# Shaping an antibody interface on an ArsR family regulator

The target is a DNA-binding transcriptional regulator of the ArsR family from Rhodobacterales, possibly just one domain of it. The binding site centres on a proline-containing loop and the helices on either side, and the binder is an antibody Fv.

Target sequence: MENSYTDLDPVFRSLADPTRRAVVQRLGRGDATISELAEPFPISLPTFLKHIASLEAAGLIETIKVGRVRTCSLRPETLGAAERWFEAQRELWRGRYARLDDLLEDMQTKEDRRT

Starting design: VH: DVQLQESGPSLVKPSQTLSLTCSVTGDSIANYGWSWIRKFPGNRLEYMGYVNLDGDSGYNPSLKSRISITRDTSKNQYYLDLNSVTTEDTATYYCANGGLQYWGQGTLVTVSA VL: DIVLTQSPATLSVTPGNSVSLSCRASQSILDGLHWYQQKSHESPRLLIKAASERYSGIPSRFSGSGSGTDFTLSINSVETEDFGMYFCQQKYSEIFTFGGGTKLEIK

Backbone model:
């Protein structure tokens, strides 16, 4: 529950990169080493490590060293915070539609009673 | 099962442009990076360059004034164009994924009058 | 430019014996080194990634070690299908480079 304080800025900033999104998507299917995560990209090791550092700093992943190899894991609770923010926006929008429908229905009911 | 296959001419005349296509099946090229490599007679390998998943390209400095690597995600293909070829460009050309783990079969291109 | 120097250029070995192939980088590349095998008329085949991580499906007689500037590919009990060219490749600079190769041949 770290970052439950809803600091979403680093999450959105980190996910605004297609390489970092692809890494997160891959980790959704299971843990992976740095070298496995880098497989799809023609990116130098130092540049790829900066991507990993950005994701880790945003709390989206964690890394642990097993022997000589660093293994990355997704921290799904961090994505959950962003998901809850989007869900909250959709619920606000649904509420506006429901109030507009009620208003239109009320206006039509009053018009029908006058006649 | 991602598969890569090179296609293009096997013979190109000096001063012309060498154009090769890599056709990828089994996944979308938009999600990954892709590379071109060549092997000269004498077994020397040269990394030529790449196109990344965001469409940006990077090139070996020895080739940068002559090389272009592009992609067409709607055809699931990426391309090599090498301008102003000489006989020194005779090589087997390979396409590969960005990390060079999956390679095509290779295509020999001879530059000769 | 990161130059990879492979030695020896040619290594003759009797099957069953063990060998070590060297790759030296002109500057530190951390563990950003891959090893490839290429047999005649075949595409290169990834053996070892990140200096020491055996790629999927590669026999356990292949192992890699080293970091920084000095890297070694070891083949324990060489088999007849192991003969061919071996290349190291760095993934540290923006543009990757390959070593000159070591030819492994039957003694």
């Amino acid at each position: 529950m770290e970052n439950s304080y809803t600091d979403l800025d680093p999450v959105f900033r980190s996910l605004a990169d297609p390489t970092r999104r692809a890494v997160v998507q891959r980790l959704g299917r299971g843990d992976a080493t740095i070298s496995e995560l880098a497989e799809p990209f023609p990116i130098s090791l130092p540049t790829f490590l900066k991507h990993i550092a950005s994701l880790e700093a945003a709390g989206l992943i964690e890394t642990i060293k097993v022997g000589r190899v660093r293994t990355c894991s997704l921290r799904p609770e961090t994505l959950g915070a962003a998901e809850r923010w989007f869900e909250a926006q959709r619920e606000l929008w649904r509420g506006r539609y429901a109030r507009l429908d009620d208003l239109l229905e009320d206006m039509q009911t009053k018009e029908d009673r006058r006649t | 099962d991602v598969q890569l296959q090179e296609s293009g001419p096997s013979l190109v005349k000096p001063s012309q442009t060498l154009s090769l296509t890599c056709s990828v099946t089994g996944d979308s090229i938009a999600n990954y990076g892709w590379s071109w490599i060549r092997k000269f007679p004498g077994n020397r390998l040269e990394y030529m360059g790449y196109v990344n998943l965001d469409g940006d390209s990077g090139y070996n400095p020895s080739l940068k004034s002559r090389i272009s690597i592009t992609r067409d995600t709607s055809k699931n293909q990426y391309y090599l164009d090498l301008n102003s070829v000489t006989t020194e460009d005779t090589a087997t050309y390979y396409c590969a994924n960005g990390g060079l783990q999956y390679w095509g079969q290779g295509t020999l291109v001879t530059v000769s009058a | 430019d990161i130059v990879l120097t492979q030695s020896p250029a040619t290594l003759s070995v009797t099957p069953g014996n063990s060998v070590s192939l060297s790759c030296r980088a002109s500057q530190s590349i951390l563990d950003g080194l891959h090893w490839y095998q290429q047999k005649s008329h075949e595409s290169p085949r990834l053996l070892i990634k990140a200096a020491s991580e055996r790629y999927s499906g590669i026999p356990s007689r292949f192992s890699g070690s080293g970091s920084g500037t000095d890297f070694t590919l070891s083949i324990n009990s060489v088999e007849t299908e192991d003969f061919g060219m071996y290349f190291c490749q760095q993934k540290y600079s923006e543009i990757f480079t390959f070593g000159g190769g070591t030819k492994l041949e039957i003694k």

H: marks the antibody's heavy chain and L: its light chain, while residues without a prefix belong to the target. Numbering runs sequentially along each chain. All structures here are computed, and every effect on binding is predicted from those models rather than measured.

At the start, the heavy chain covers P18 and the stretch from E39 to P42. The light chain meets S35, A38 and E39, and reaches along the loop to L45 and P46. Each round mutates the parent sequence, the best design up to that point.

## Around E39 and the central loop

What does L:Y55H do in CDR-L2? Predicted affinity increases, and the mutation joins the parent sequence. Tyrosine and histidine both only graze E39. A smaller ring that can carry positive charge may suit this acidic neighbour, but no new contact accounts for the gain.

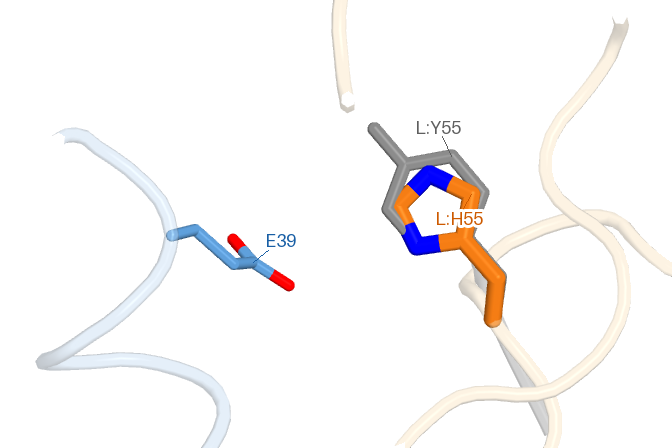
L:Y55H beside E39, with the old side chain in gray, the new one in orange and the target in blue. Throughout, dashed lines are the polar contacts of just the one model drawn; only those that persist from model to model count as bonds in the text.

How do H:Y50E, H:L53G and H:G99K fare together? The calculation strongly disfavors them, and the parent stays. Before the change, H:Y50 rests on P42, H:L53 covers P18 and F41, and H:G99 makes a backbone-to-backbone hydrogen bond with E39. Afterwards, the model cannot place the antibody reliably. The set strips away nonpolar surface and adds bulk at a close approach, but this round cannot apportion the blame.

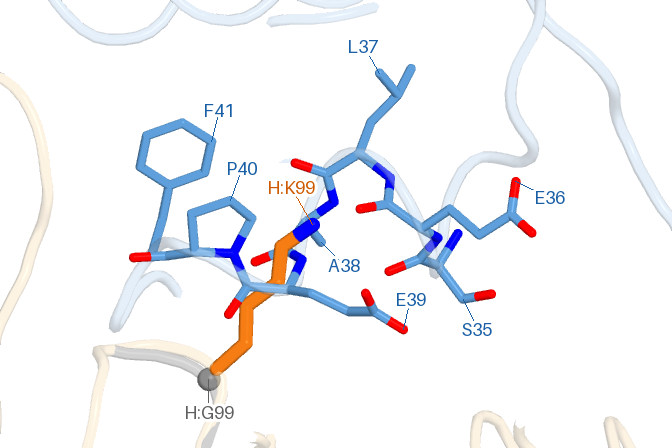
H:G99K laid onto the earlier design's pose, near target residues S35 to F41.

Does L:E94S matter in CDR-L3? Predicted affinity is essentially unchanged, so glutamate remains. Either side chain only brushes S44, which suggests that little depends on the charge here.

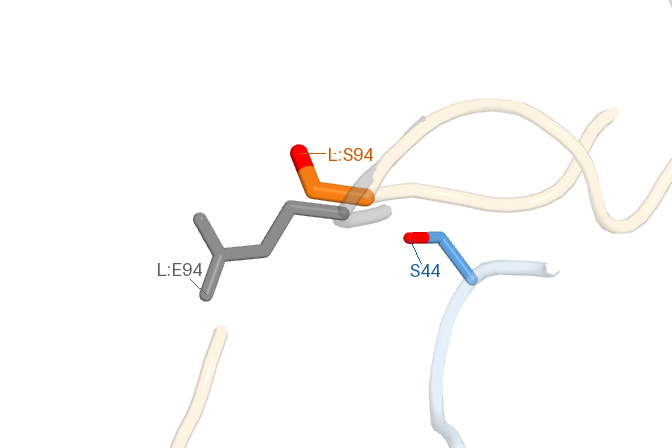
L:E94S next to S44.

What about H:Y50T alone, in CDR-H2? It is expected to hurt badly and is dropped. The tyrosine lies against P42, whereas the threonine variant has no dependable binding pose. Aromatic faces stack well on proline rings, and threonine is probably too short to replace that surface.

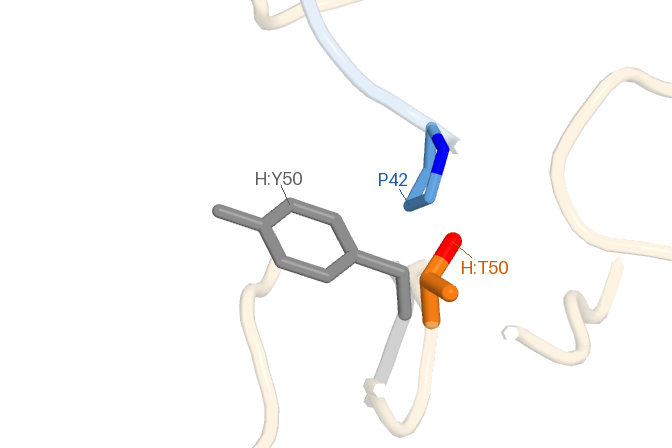
H:Y50T next to P42.

What happens with H:L100K in CDR-H3? Predicted affinity decreases sharply, and leucine stays. It has no consistent target contact, yet with lysine the complex can no longer be modelled with confidence. Contacts do not explain this, though leucine may support the loop or the pairing of the antibody chains.

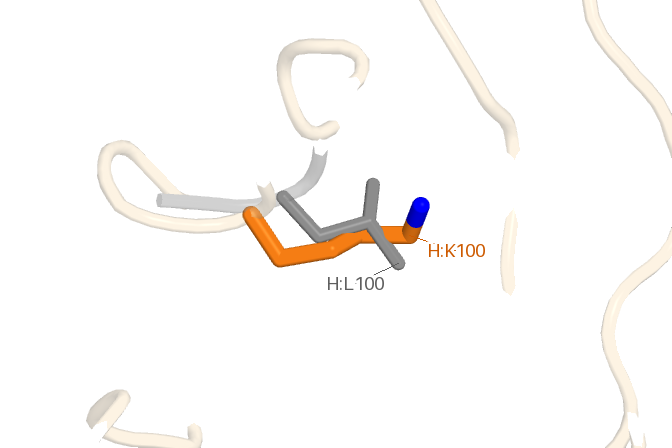
H:L100K, with no target residue close enough to be drawn.

How does the combination of H:Q101H, L:K49H and L:S52D compare? The calculation sees little difference, so none is kept. H:H101 still touches E39 but lacks the glutamine's hydrogen bond. Framework residue L:H49 gives up the lysine's salt bridge to E39 and hydrogen-bonds to S35, while L:E53 loses its own bond to S35. Meanwhile L:D52 forms a salt bridge with R68, and H:N97 bonds to the E39 backbone. The gains and losses may simply cancel.

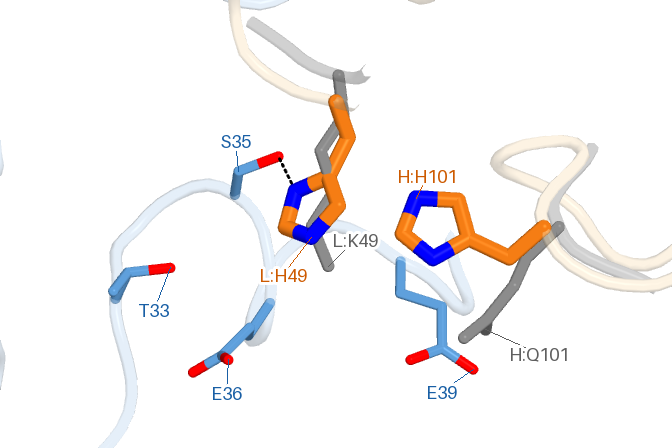
L:K49H and H:Q101H with T33, S35, E36 and E39.

What is the effect of H:G99M in CDR-H3? It is heavily disfavored by the calculation and is discarded. Glycine brings its backbone right up to that of E39, but methionine leaves the binding pose uncertain, as did the set containing lysine here. The likely reason is that this spot has no room for a long side chain, or needs glycine's backbone freedom.

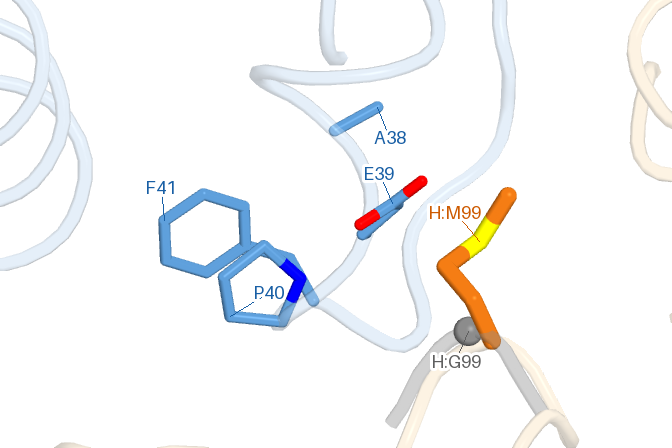
H:G99M beside A38, E39, P40 and F41.

## The P18 patch and the loop backbone

How does CDR-H2 respond to H:L53P? Predicted affinity drops steeply, leaving the parent as it is. Proline touches P18 and F41 just as leucine does. Elsewhere, H:Y32 gains contact with F41 and H:N97 bonds to the E39 backbone, while H:N52 leaves P42. These shifts hardly explain so large a loss; proline's constrained backbone may distort the antibody loop.

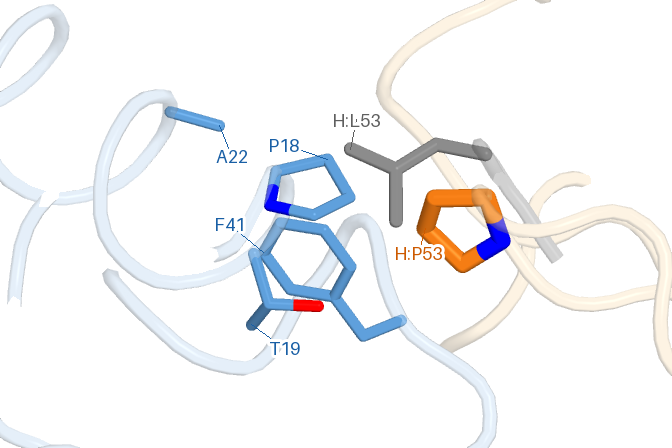
H:L53P with P18, T19, A22 and F41.

What comes of L:K91R in CDR-L3? The calculation favors it, and it is carried forward. Lysine hydrogen-bonds to the backbone of A38, and its own backbone pairs with that of L45. Arginine keeps those bonds, nestles against A38 and also reaches the backbones of F41 and I43. Its broad guanidinium group can donate hydrogen bonds in several directions, which probably suits the carbonyls exposed where the helix turns into the loop.

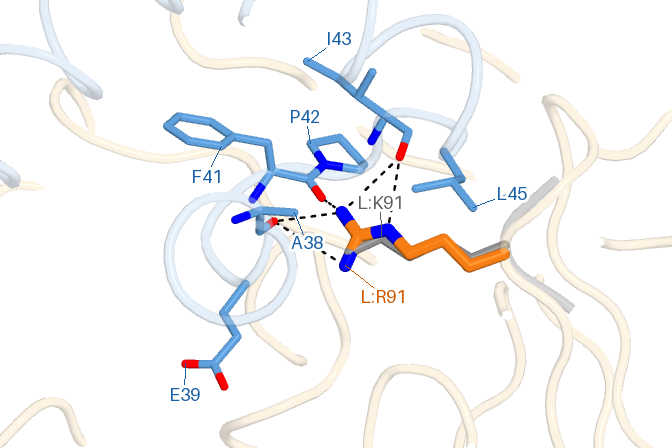
L:K91R among A38, E39, F41, P42, I43 and L45.

Does H:D54E change anything in CDR-H2? It is expected neither to help nor to hurt appreciably, and is not kept. The longer glutamate settles against P18, which aspartate only skims, and L:K49 gains a salt bridge to E36. However, H:N52 loses P42 and H:L53 loses F41, perhaps offsetting those gains.

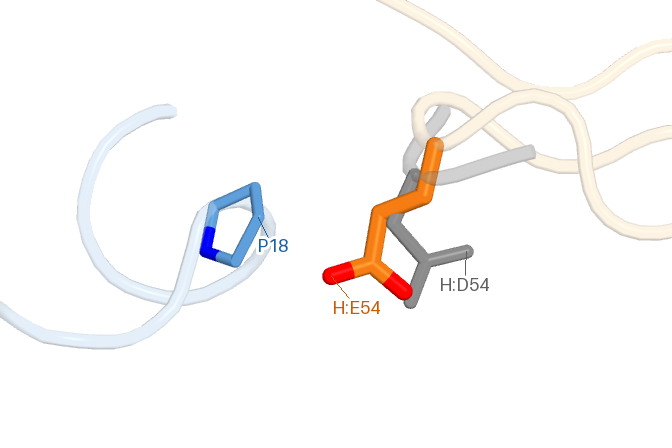
H:D54E next to P18.

And when H:N31P, H:L53N and H:D54E arrive together? Predicted affinity increases, and all three enter the parent sequence. H:N53 keeps the leucine's contact with P18, lets go of F41 and turns a nonpolar contact with T19 into a hydrogen bond. H:E54 leans on P18, and H:P31, in CDR-H1, lightly touches A22 as well as F41. H:Y32 picks up F41 and H:N97 bonds to the E39 backbone, while H:N52 leaves P42.

A polar partner for T19 and a stiffer CDR-H1 are both plausible benefits. Since H:D54E alone is neutral and the others are never tested singly, the credit belongs to the set.

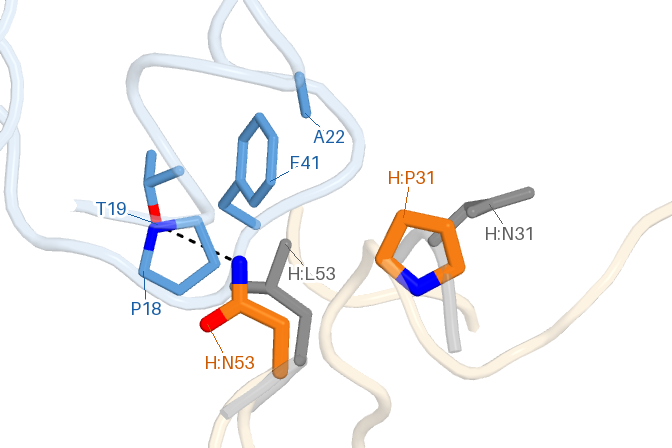
H:L53N and H:N31P with P18, T19, A22 and F41.

## The light chain near L45 and R68

What does L:D31L bring to CDR-L1? Predicted affinity holds about level, and aspartate stays. Leucine retains the faint contact with L45 and adds another with R68, but it seems too peripheral to bury much nonpolar surface.

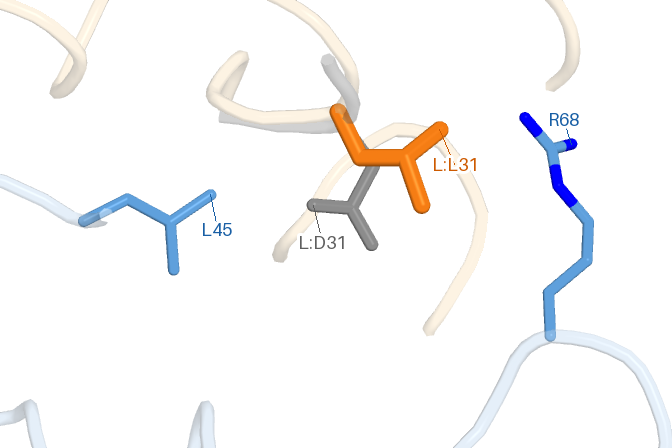
L:D31L near L45 and R68.

How do H:P31K, H:L100F and L:R91Q work as a group? They are expected to hurt and are set aside. L:Q91 keeps the bonds to the I43 and L45 backbones and touches S44, but loses the arginine's bonds to A38 and F41. H:K31 no longer reaches A22, and H:F100 lacks the leucine's glancing contact with E39. H:N53 shifts from P18 to F41, and the bonds from H:N97 to E39 and H:G99 to F41 disappear. The thinner backbone network is a plausible cause, though no single mutation is isolated.

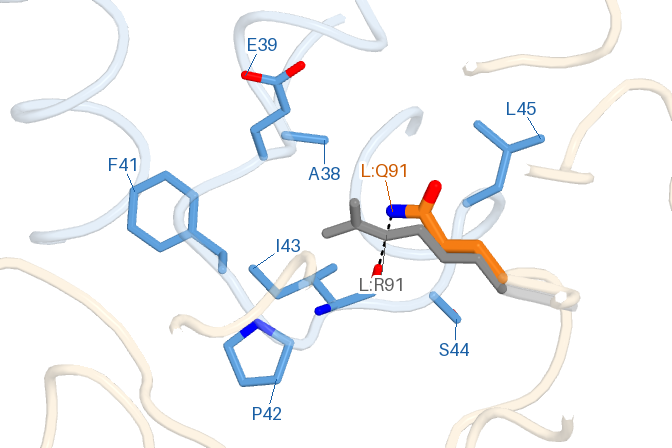
L:R91Q with A38, E39, F41, P42, I43, S44 and L45.

What about L:D31E in CDR-L1? The calculation is largely indifferent, so the parent is unchanged. Where aspartate only skims L45, glutamate extends to a salt bridge with R68. An ion pair at the rim competes with water, which may be why it adds so little.

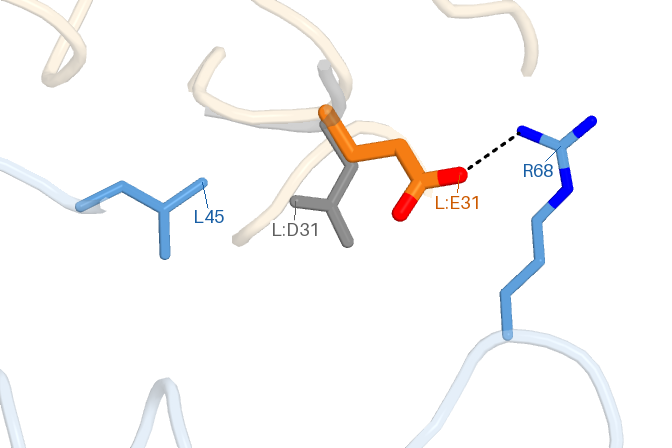
L:D31E near L45 and R68.

What does L:S52D do on its own in CDR-L2? Predicted affinity hardly moves, and serine is retained. A marginal contact with R68 becomes a salt bridge, again suggesting that pairing with this arginine is worth little.

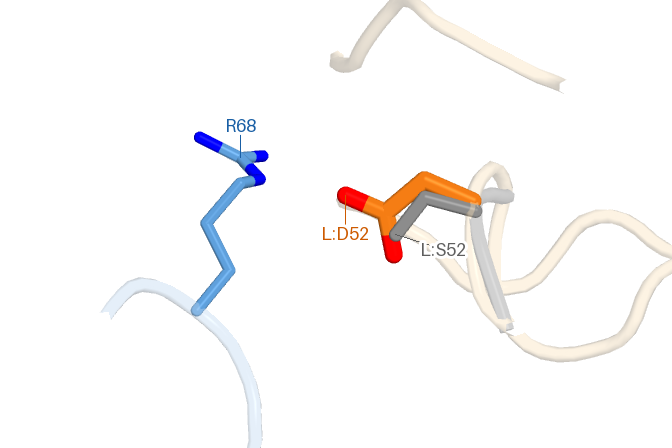
L:S52D next to R68.

How does L:A50Y fit in CDR-L2? Predicted affinity decreases, so alanine stays. Alanine just reaches S35, while tyrosine presses against both S35 and L45. At the same time, L:E53 loses its hydrogen bond and contact with T33, and H:G99 loses its backbone bond to F41. The large ring may wedge the partners out of alignment.

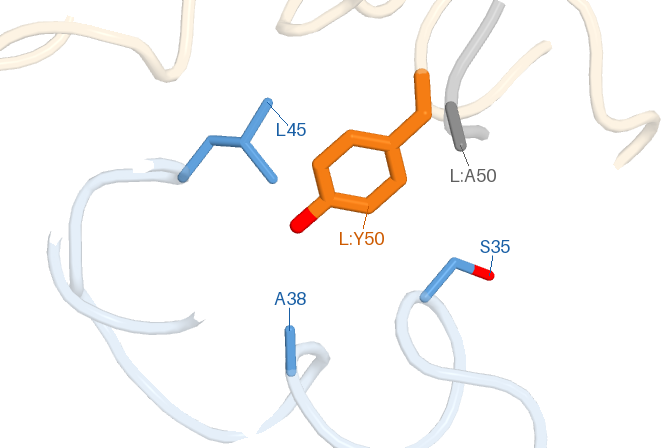
L:A50Y with S35, A38 and L45.

## The whole interface

The best design carries L:Y55H, L:K91R, H:N31P, H:L53N and H:D54E. The calculation favors it over the start by a wide margin and models its interface with confidence.

Final design: VH: DVQLQESGPSLVKPSQTLSLTCSVTGDSIAPYGWSWIRKFPGNRLEYMGYVNNEGDSGYNPSLKSRISITRDTSKNQYYLDLNSVTTEDTATYYCANGGLQYWGQGTLVTVSA VL: DIVLTQSPATLSVTPGNSVSLSCRASQSILDGLHWYQQKSHESPRLLIKAASERHSGIPSRFSGSGSGTDFTLSINSVETEDFGMYFCQQRYSEIFTFGGGTKLEIK

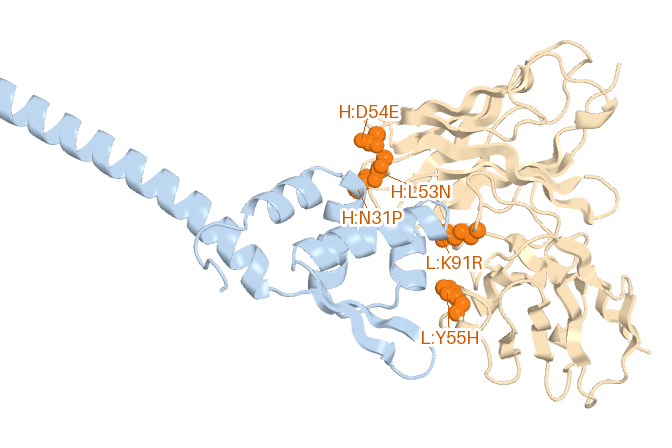
The final complex, with the target in pale blue, the binder in pale orange and side chains that differ from the start as orange spheres.

The predictions favor a binder that hydrogen-bonds to the target's backbone from A38 to L45. Arginine at L:91 does this better than lysine, and glycine at H:99 lets the backbones meet, with H:G33 and H:N97 adding further bonds. Aromatic rings cover the prolines: H:Y32 on P40, H:Y50 and L:F96 on P42, and L:Y92 on P46. Of these, only H:Y50 is probed directly.

Polar side chains line the neighbouring surface, with L:K49 and H:Q101 at E39 and L:E53 at T33 and S35. Histidine is preferred to tyrosine at L:55. Around P18 and T19, H:P31, H:N53 and H:E54 are favored as a set.

The calculations argue against long side chains at H:99, a bulky ring at L:50, threonine at H:50, proline at H:53 and lysine at H:100. Salt bridges to R68 look attractive, but they bring no clear predicted gain.